User: The target is a mechanosensitive ion channel family protein from Paraburkholderia, possibly just one domain of it.

Target sequence: MINYSSGGTQRIEVEVELAERKDVDAAIGELKKLIADDPRVLSGATLAPVVTVAGYPDDGGATLRIAAWVRTPDVPLAGGDLQAHAQAALEQAGCPVAA

Starting nanobody: EVQLVESGGGLVQAGGSLRLSCVASGIISKFKFSAWYRQPPGNERDWVATIIGSRRYYADSVKGRFTVSRDNAKNTLYLQMNSLEPEDTATYYCWDLENKIWGQGTLVTVSS

Structure prediction before any mutation:
């Protein structure tokens, strides 16, 4: 099976677990700043990244999802380090991440 | 043409410090989005630290001990490593996203 990606882009999704629901709006803002600074994340009209609430677990936190398009060669690193960057960014902004 | 050259690795005792340098040659690099990774012996390459513009991010395992910085006048990315532990033993690589290039690596060995 050959994995084709027309135009050389692929969609990645990264989830981050927020410890407290009260931080959702601030956390979304911080993740948008992170994404805006990442030149791997494409920002065209049809490929715009999004940050959404994916769910509210029973533990009182929130699940945030980053969906973004990157060029195919960037997929291996971007998937892993975007999640790590997101967790670090939220902690640094005072939006604790759930263990 | 464009190369990343790491230096500053070596043998150090636990609790010690090292400063790694990553020099870009062949062009003037802005290091707008750059990172350090490490590969412990027999393991996969792990993310260590990233600098994006004026912001810095760290893996939990190095937070508070390592500091990433850059000096644009010297075309150099730095990793200051303090309070080193044997678990920090690895080959350290710098990565520059704009040019999508890796350095060749510098070995850090931390003895107990």
């Amino acid at each position: 099976m050959i994995n084709y990606s027309s135009g050389g882009t692929q969609r990645i999704e990264v989830e981050v677990e927020l410890a407290e629901r009260k931080d959702v709006d601030a956390a979304i803002g911080e993740l948008k700043k992170l994404i805006a600074d990442d030149p791997r994340v494409l920002s065209g009209a049809t490929l715009a990244p999004v940050v959404t609430v994916a769910g509210y677990p029973d533990d009182g936190g929130a699940t945030l999802r980053i969906a973004a398009w990157v060029r195919t060669p960037d997929v291996p690193l971007a998937g892993g380090d975007l999640q790590a960057h997101a967790q670090a960014a939220l902690e640094q902004a005072g939006c604790p991440v759930a263990a | 043409e464009v190369q990343l050259v790491e230096s500053g690795g070596g043998l150090v005792q636990a609790g010690g410090s090292l400063r790694l340098s990553c020099v870009a040659s062949g062009i003037i690099s802005k290091f707008k989005f750059s990172a350090w990774y490490r590969q412990p012996p027999g393991n996969e390459r792990d993310w260590v630290a990233t600098i994006i513009g004026s912001r810095r991010y760290y893996a939990d395992s190095v937070k508070g001990r390592f500091t990433v910085s850059r000096d644009n006048a010297k075309n150099t990315l730095y990793l200051q490593m303090n309070s080193l532990e044997p678990e920090d033993t690895a080959t350290y690589y710098c990565w520059d996203l704009e040019n999508k290039i890796w350095g060749q690596g510098t070995l850090v060995t931390v003895s107990s």

Expert: Every structure and binding effect discussed here is inferred by computation, not observed in an experiment.

User: Numbering each chain sequentially, what does Arg56Lys do in the nanobody's CDR2? The arginine's backbone hydrogen-bonds to target Gln92.

Expert: Computed binding stays about level, and the starting design remains the incumbent. The variant has no reliable placement, so its contacts are unknown. A backbone bond needs no particular side chain, which may explain the tolerance.

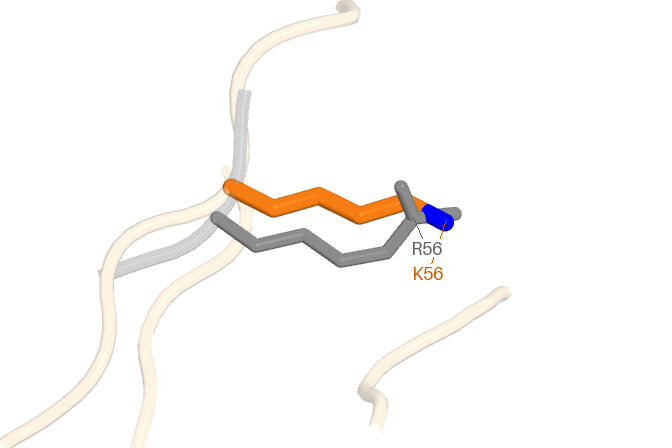
Arg56Lys has no target residue near enough to draw; close-ups show old side chains in gray, new ones in orange and target residues in blue. The close-ups each come from a single predicted structure, whose polar contacts are dashed; the discussion ignores those that don't recur across predictions.

User: What about Leu97Ile in CDR3, where leucine rests against target Pro39 and Arg40?

Expert: Computed binding goes up, making this the incumbent. Isoleucine touches the same two loop residues, so the contacts alone don't explain the gain. Its branching closer to the backbone may fit this surface better.

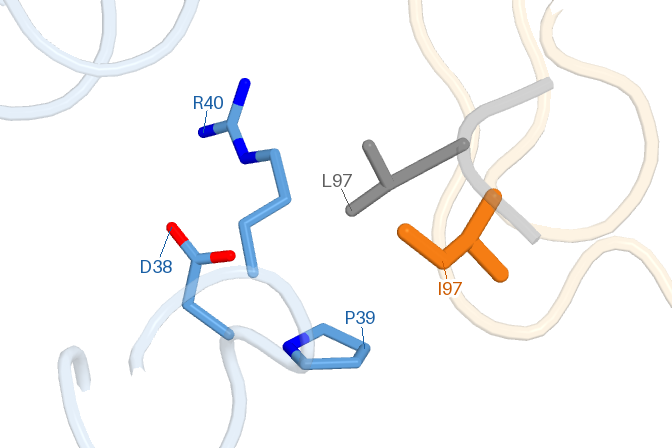
Leu97Ile with target Asp38, Pro39 and Arg40.

User: And Phe33Trp+Arg55Tyr? Phe33 in CDR1 lies against target Asp38, Pro39, Arg40 and His85, while Arg55 in CDR2 forms salt bridges to target Glu30 and Asp37.

Expert: Computed binding goes down sharply, and no dependable pose emerges. Tryptophan may crowd the site, and neutral tyrosine cannot form salt bridges. Either could be responsible.

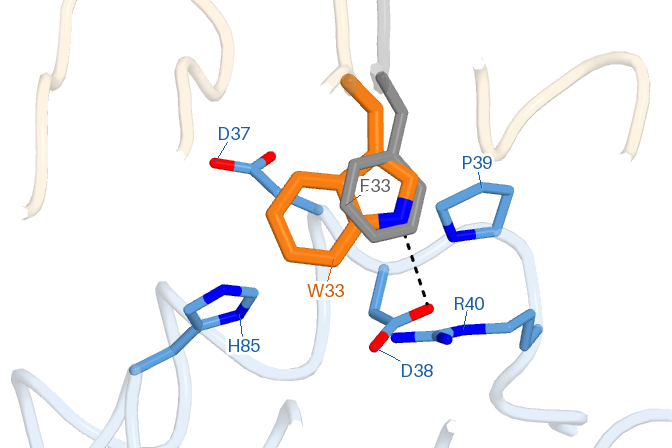
Phe33Trp with target Asp37, Asp38, Pro39, Arg40 and His85.

User: What does Phe33Val do alone, replacing the ring that touches the target's Asp38 to Arg40 loop and His85?

Expert: It sends computed binding far down. The pose is uncertain, but this loss belongs to a single position. Valine is hydrophobic too, yet probably too short to span the loop and the neighboring helix as phenylalanine does.

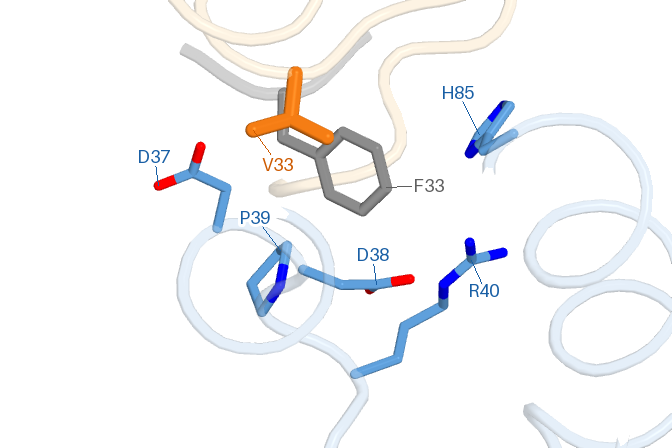
Phe33Val with target Asp37, Asp38, Pro39, Arg40 and His85.

User: How about Phe33Asn+Thr50His? Phe33 has those same partners, and Thr50 in CDR2 both touches and hydrogen-bonds to target His85.

Expert: Computed binding goes down steeply, with no trustworthy placement. Asparagine gives up the ring's broad nonpolar face, while histidine may be too bulky for threonine's spot. Their effects can't be separated.

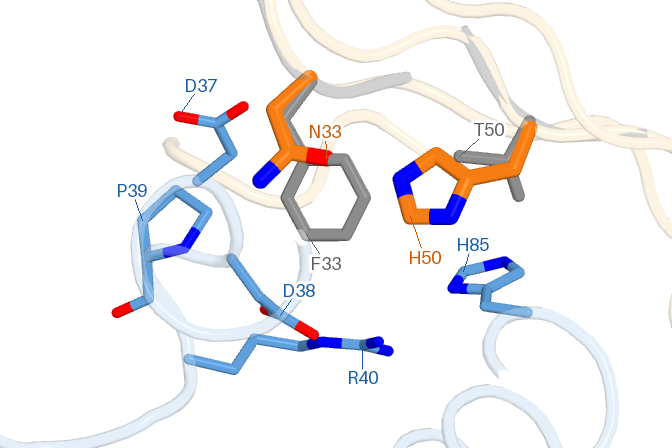
Phe33Asn+Thr50His, laid onto the incumbent's pose, with target Asp37, Asp38, Pro39, Arg40 and His85.

User: What happens with Thr50Ser+Arg55Lys? The threonine bonds to target His85, and the arginine pairs with target Glu30 and Asp37.

Expert: Computed binding goes down, and the pose is unresolved. Serine keeps the hydroxyl but loses a methyl group, and lysine keeps the charge but offers fewer hydrogen bonds. Shape may therefore matter at one or both positions.

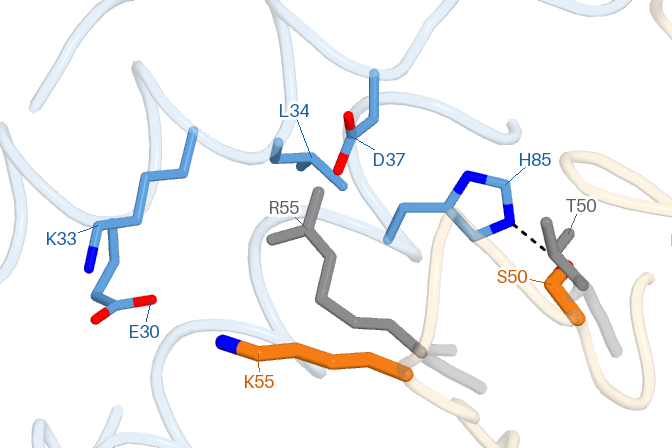
Thr50Ser+Arg55Lys with target Glu30, Lys33, Leu34, Asp37 and His85.

User: And Tyr57Lys+Tyr58Phe in CDR2? Tyr57 covers target Leu34, Ala88 and Ala89, whereas Tyr58 only grazes Ala88.

Expert: Computed binding goes a long way down, without a credible pose. Placing lysine's charge on a nonpolar patch between helices is the likelier cause, though the pair doesn't isolate it.

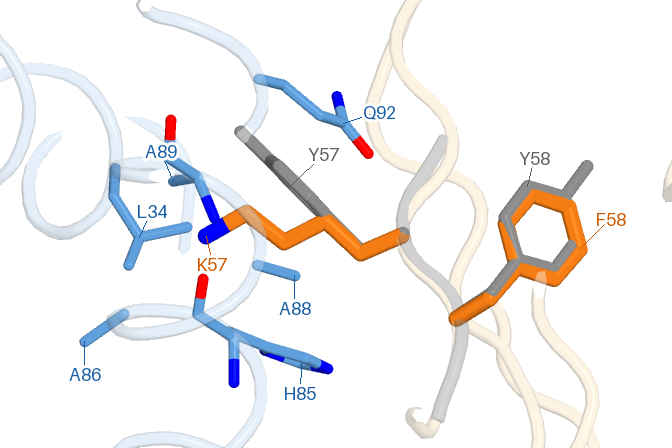
Tyr57Lys+Tyr58Phe, laid onto the incumbent's pose, with target Leu34, His85, Ala86, Ala88, Ala89 and Gln92.

User: What of Arg56Ser+Lys100Arg? Arg56 bonds through its backbone to target Gln92, and Lys100 in CDR3 forms a salt bridge with target Asp74.

Expert: Up goes computed binding, and both changes enter the incumbent. Ser56 keeps the backbone bond and Arg100 keeps the salt bridge. Arginine's broad charged tip may suit the aspartate better, or shedding a long side chain at 56 may help; neither can claim the credit alone.

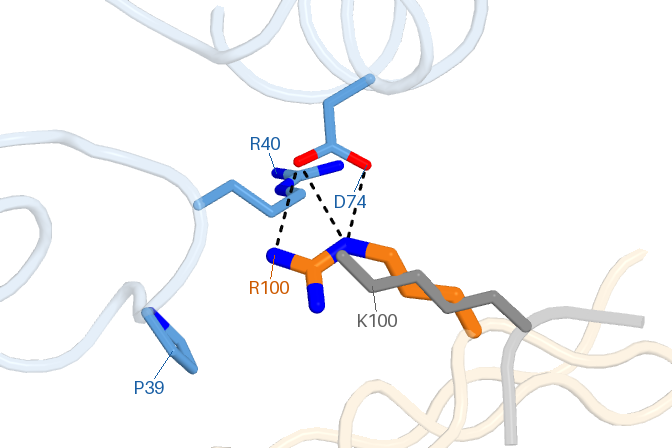
Lys100Arg with target Pro39, Arg40 and Asp74.

User: How does Arg55Lys+Tyr57Trp fare? Here Arg55 touches target Lys33, hydrogen-bonds to its backbone and pairs with Asp37. Tyr57 sits on target Leu34, Ala88 and Ala89.

Expert: Computed binding goes down heavily, and the variant can't be placed with confidence. Lysine may not reproduce arginine's several interactions, and tryptophan, although aromatic, may not fit where tyrosine does.

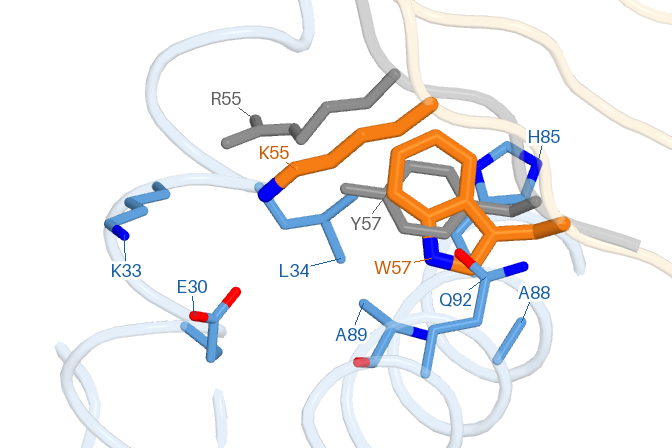
Arg55Lys+Tyr57Trp with target Glu30, Lys33, Leu34, His85, Ala88, Ala89 and Gln92.

User: What if Ile97Leu restores the original residue? The isoleucine touches target Pro39 and Arg40.

Expert: Computed binding is essentially unchanged, and the incumbent keeps isoleucine. Leucine reaches both partners, although the nanobody's framework Trp47 loses a hydrogen bond to target His85. Isoleucine's earlier advantage seems to depend on the surrounding sequence.

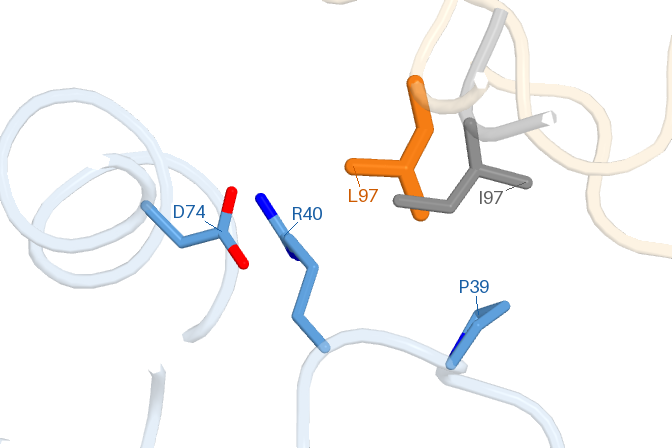
Ile97Leu with target Pro39, Arg40 and Asp74.

User: And Phe33Trp+Tyr57Asp? Phe33 meets the target's Asp38 to Arg40 loop and His85, and Tyr57 meets target Leu34, Ala88 and Ala89.

Expert: The pair takes computed binding far down and leaves the pose in doubt. Aspartate is a poor chemical match for leucine and alanines, and tryptophan may be oversized at 33. The blame can't be divided.

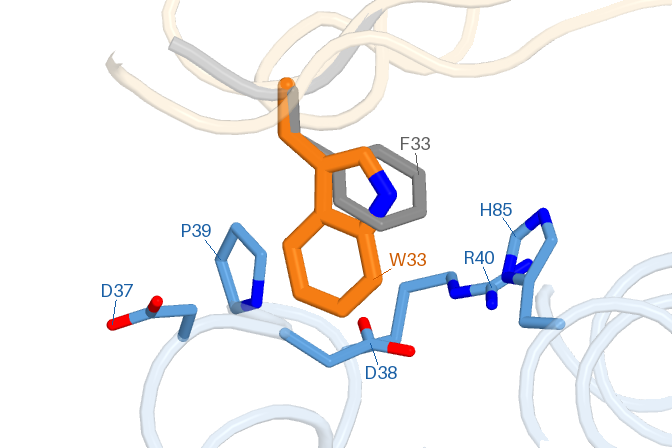
Phe33Trp, laid onto the incumbent's pose, with target Asp37, Asp38, Pro39, Arg40 and His85.

User: What about Ile52Leu+Tyr58Asn in CDR2? Ile52 leans on target Asp37, and Tyr58 just brushes target Ala88 and Gln92.

Expert: Computed binding goes up, so this becomes the incumbent. Leu52 reaches Asp38 as well as Asp37, while Asn58 stays at the margin.

Other contacts shift too. The nanobody's Glu98 now touches target Pro39 and its Arg100 touches target Pro73, while its Phe33 keeps only Pro39. The binder may be seated a little differently, though which change drives that is unknown.

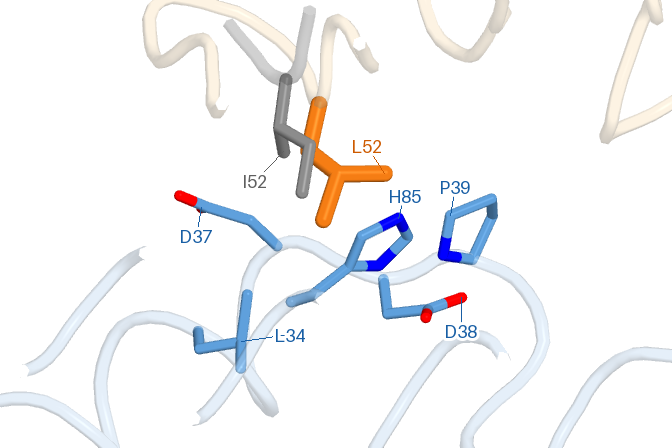
Ile52Leu with target Leu34, Asp37, Asp38, Pro39 and His85.

User: How about Ser54Asp+Ile97Leu? Ser54 in CDR2 has no lasting target contact, and Ile97 now touches only target Arg40.

Expert: Computed binding goes down. Asp54 finds no steady partner either, and Leu97 touches both Pro39 and Arg40. The nanobody's Phe33 regains target Asp38, Arg40 and His85, but its Glu98 leaves Pro39 and its Arg100 leaves Pro73. This looks like a return to the earlier seating.

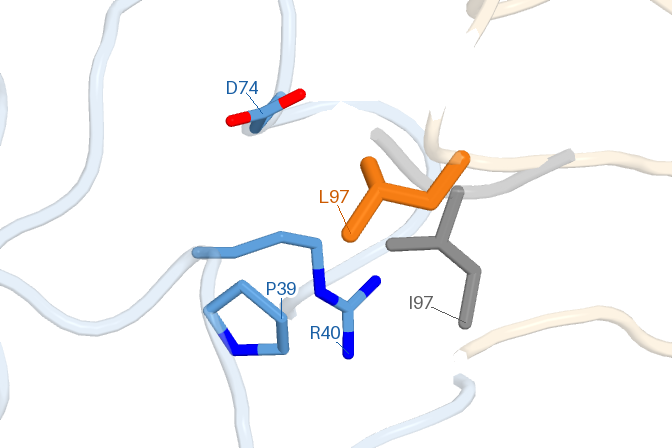
Ile97Leu with target Pro39, Arg40 and Asp74.

User: And Ile97Leu by itself, starting from that same contact with target Arg40?

Expert: Again computed binding goes down. Leucine adds Pro39, Phe33 regains the same partners, and the Glu98 and Arg100 contacts with the target's prolines vanish. Leucine thus produces the shift without Asp54. A swap that was neutral earlier is costly here, perhaps because isoleucine supports the newer seating.

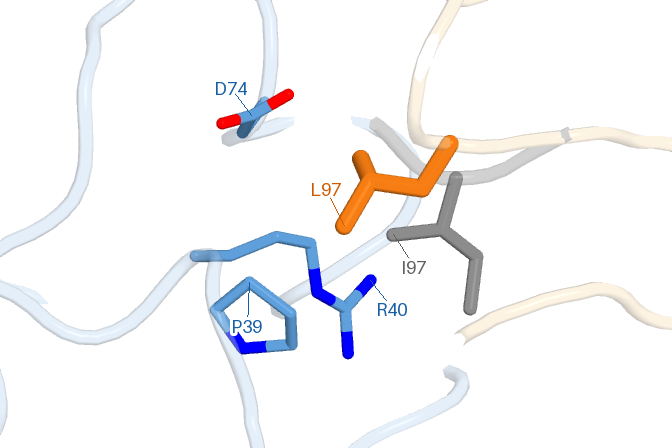
Ile97Leu, as a single change, with target Pro39, Arg40 and Asp74.

User: What does Phe33Ile+Tyr57Gly do? Phe33 rests on target Pro39, and Tyr57 on target Leu34, Ala88 and Ala89.

Expert: Computed binding goes down a great deal, with no convincing pose. Both rings are gone, and glycine has no side chain to cover the nonpolar patch. Lost packing at either site could account for it.

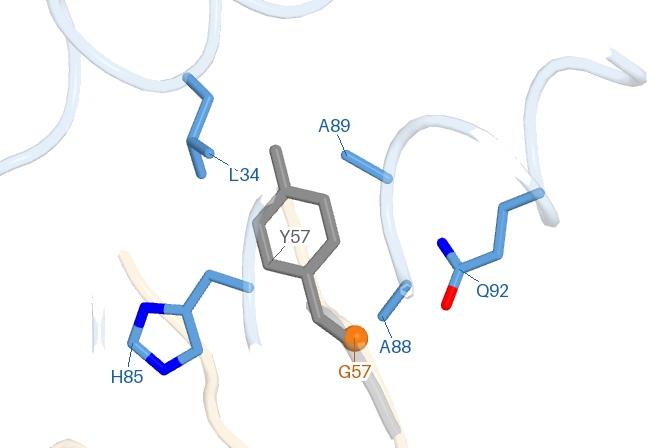
Tyr57Gly, laid onto the incumbent's pose, with target Leu34, His85, Ala88, Ala89 and Gln92.

User: What about Ser56Thr+Arg100His? Ser56 has the backbone bond to target Gln92, and Arg100 touches target Pro73 and forms a salt bridge with Asp74.

Expert: Computed binding goes down sharply. Thr56 preserves the backbone bond, but His100 makes only a hydrogen bond to Asp74 and misses Pro73. The nanobody's Leu52 also loses target Asp38. Histidine, shorter and mostly uncharged, is the likelier culprit, although threonine may contribute.

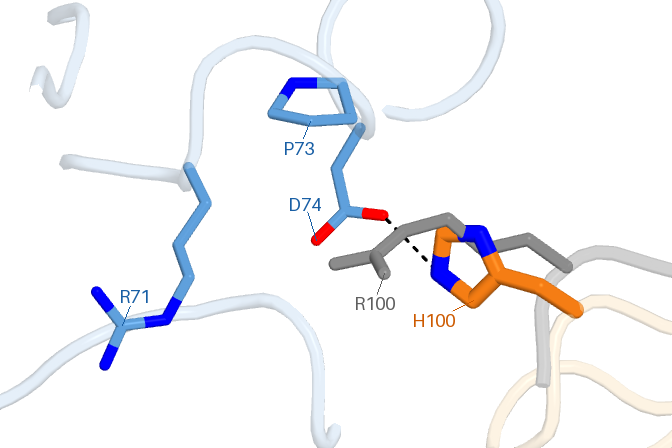
Arg100His with target Arg71, Pro73 and Asp74.

User: And Arg55Lys+Tyr57Ile? Arg55 lies along target Lys33 and pairs with Asp37, while Tyr57 covers target Leu34, Ala88 and Ala89.

Expert: This pushes computed binding far down. Lys55 holds no steady contact. Ile57 keeps the alanines and adds His85 and Gln92, but misses Leu34.

The nanobody's Phe33 picks up target Asp37, Asp38 and His85, while Leu52 loses both aspartates and Arg100 loses Pro73. CDR2 appears to lose its hold on the helix running from Lys33 to Asp37, and the new contacts don't compensate.

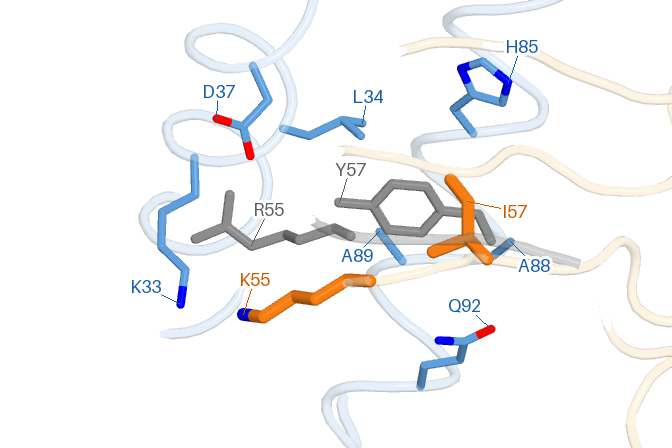
Arg55Lys+Tyr57Ile with target Lys33, Leu34, Asp37, His85, Ala88, Ala89 and Gln92.

User: How does Leu52Phe+Ser56Gly fare? Leu52 touches target Asp37 and Asp38, and the backbone of Ser56 bonds to target Gln92.

Expert: Computed binding goes down. Phe52 keeps both aspartates and adds Leu34, Pro39 and His85, and Gly56 retains the backbone bond, but the nanobody's Glu98 loses Pro39. The wider contact doesn't explain the decline. The ring may crowd its neighbors, or glycine may loosen the loop.

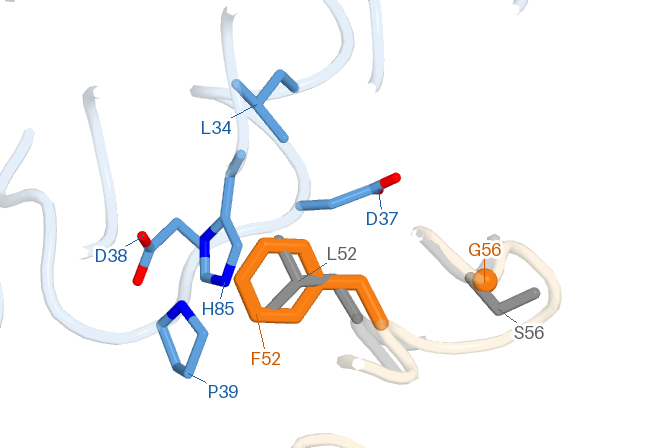
Leu52Phe+Ser56Gly with target Leu34, Asp37, Asp38, Pro39 and His85.

User: Which design comes out best overall?

Expert: The incumbent carrying Ile52Leu+Arg56Ser+Tyr58Asn+Leu97Ile+Lys100Arg. Its computed binding is far above the starting design's, and its interface is predicted with moderate confidence.

Final nanobody: EVQLVESGGGLVQAGGSLRLSCVASGIISKFKFSAWYRQPPGNERDWVATILGSRSYNADSVKGRFTVSRDNAKNTLYLQMNSLEPEDTATYYCWDIENRIWGQGTLVTVSS

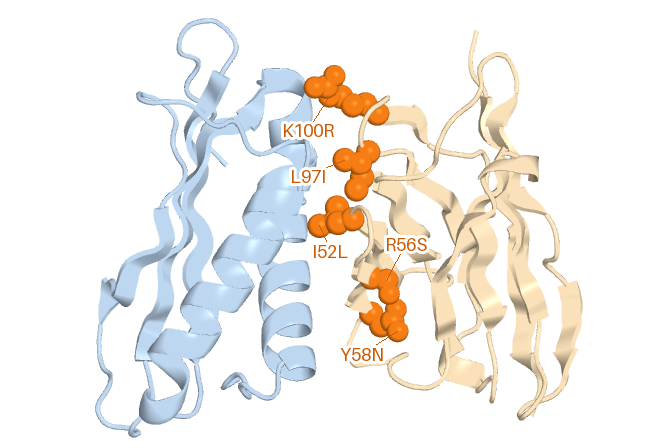
The final complex, with the target in pale blue, the nanobody in pale orange and side chains that differ from the start as orange spheres.

User: So what does this target want from a binder?

Expert: The predictions favor nonpolar packing flanked by positive charges. On the binder, that means Phe33 against target Pro39, Tyr57 over target Leu34, Ala88 and Ala89, and arginines at 55 and 100 for target Asp37 and Asp74. Of these four, only Phe33 is changed alone, so the evidence for the others is less direct.

They also favor medium-sized aliphatic side chains by the target's loop, with Leu52 at Asp37 and Asp38 and Ile97 at Arg40, alongside the binder's Glu98 at Pro39. Small, polar Thr50 suits target His85. Position 56 bonds to target Gln92 through its backbone, so serine suffices, and peripheral position 58 accepts asparagine.

The binder's Tyr37 and Trp47 hydrogen-bond to target Asp81 and His85, and its Trp95 and Trp102 cover target Leu77. These are never varied, so their importance is untested.

The predictions argue against shrinking Phe33, and against variants that enlarge it, replace Tyr57, or trade Arg55 or Arg100 for lysine or histidine respectively. Extra contacts alone are a poor guide, since several variants gain them while computed binding goes down.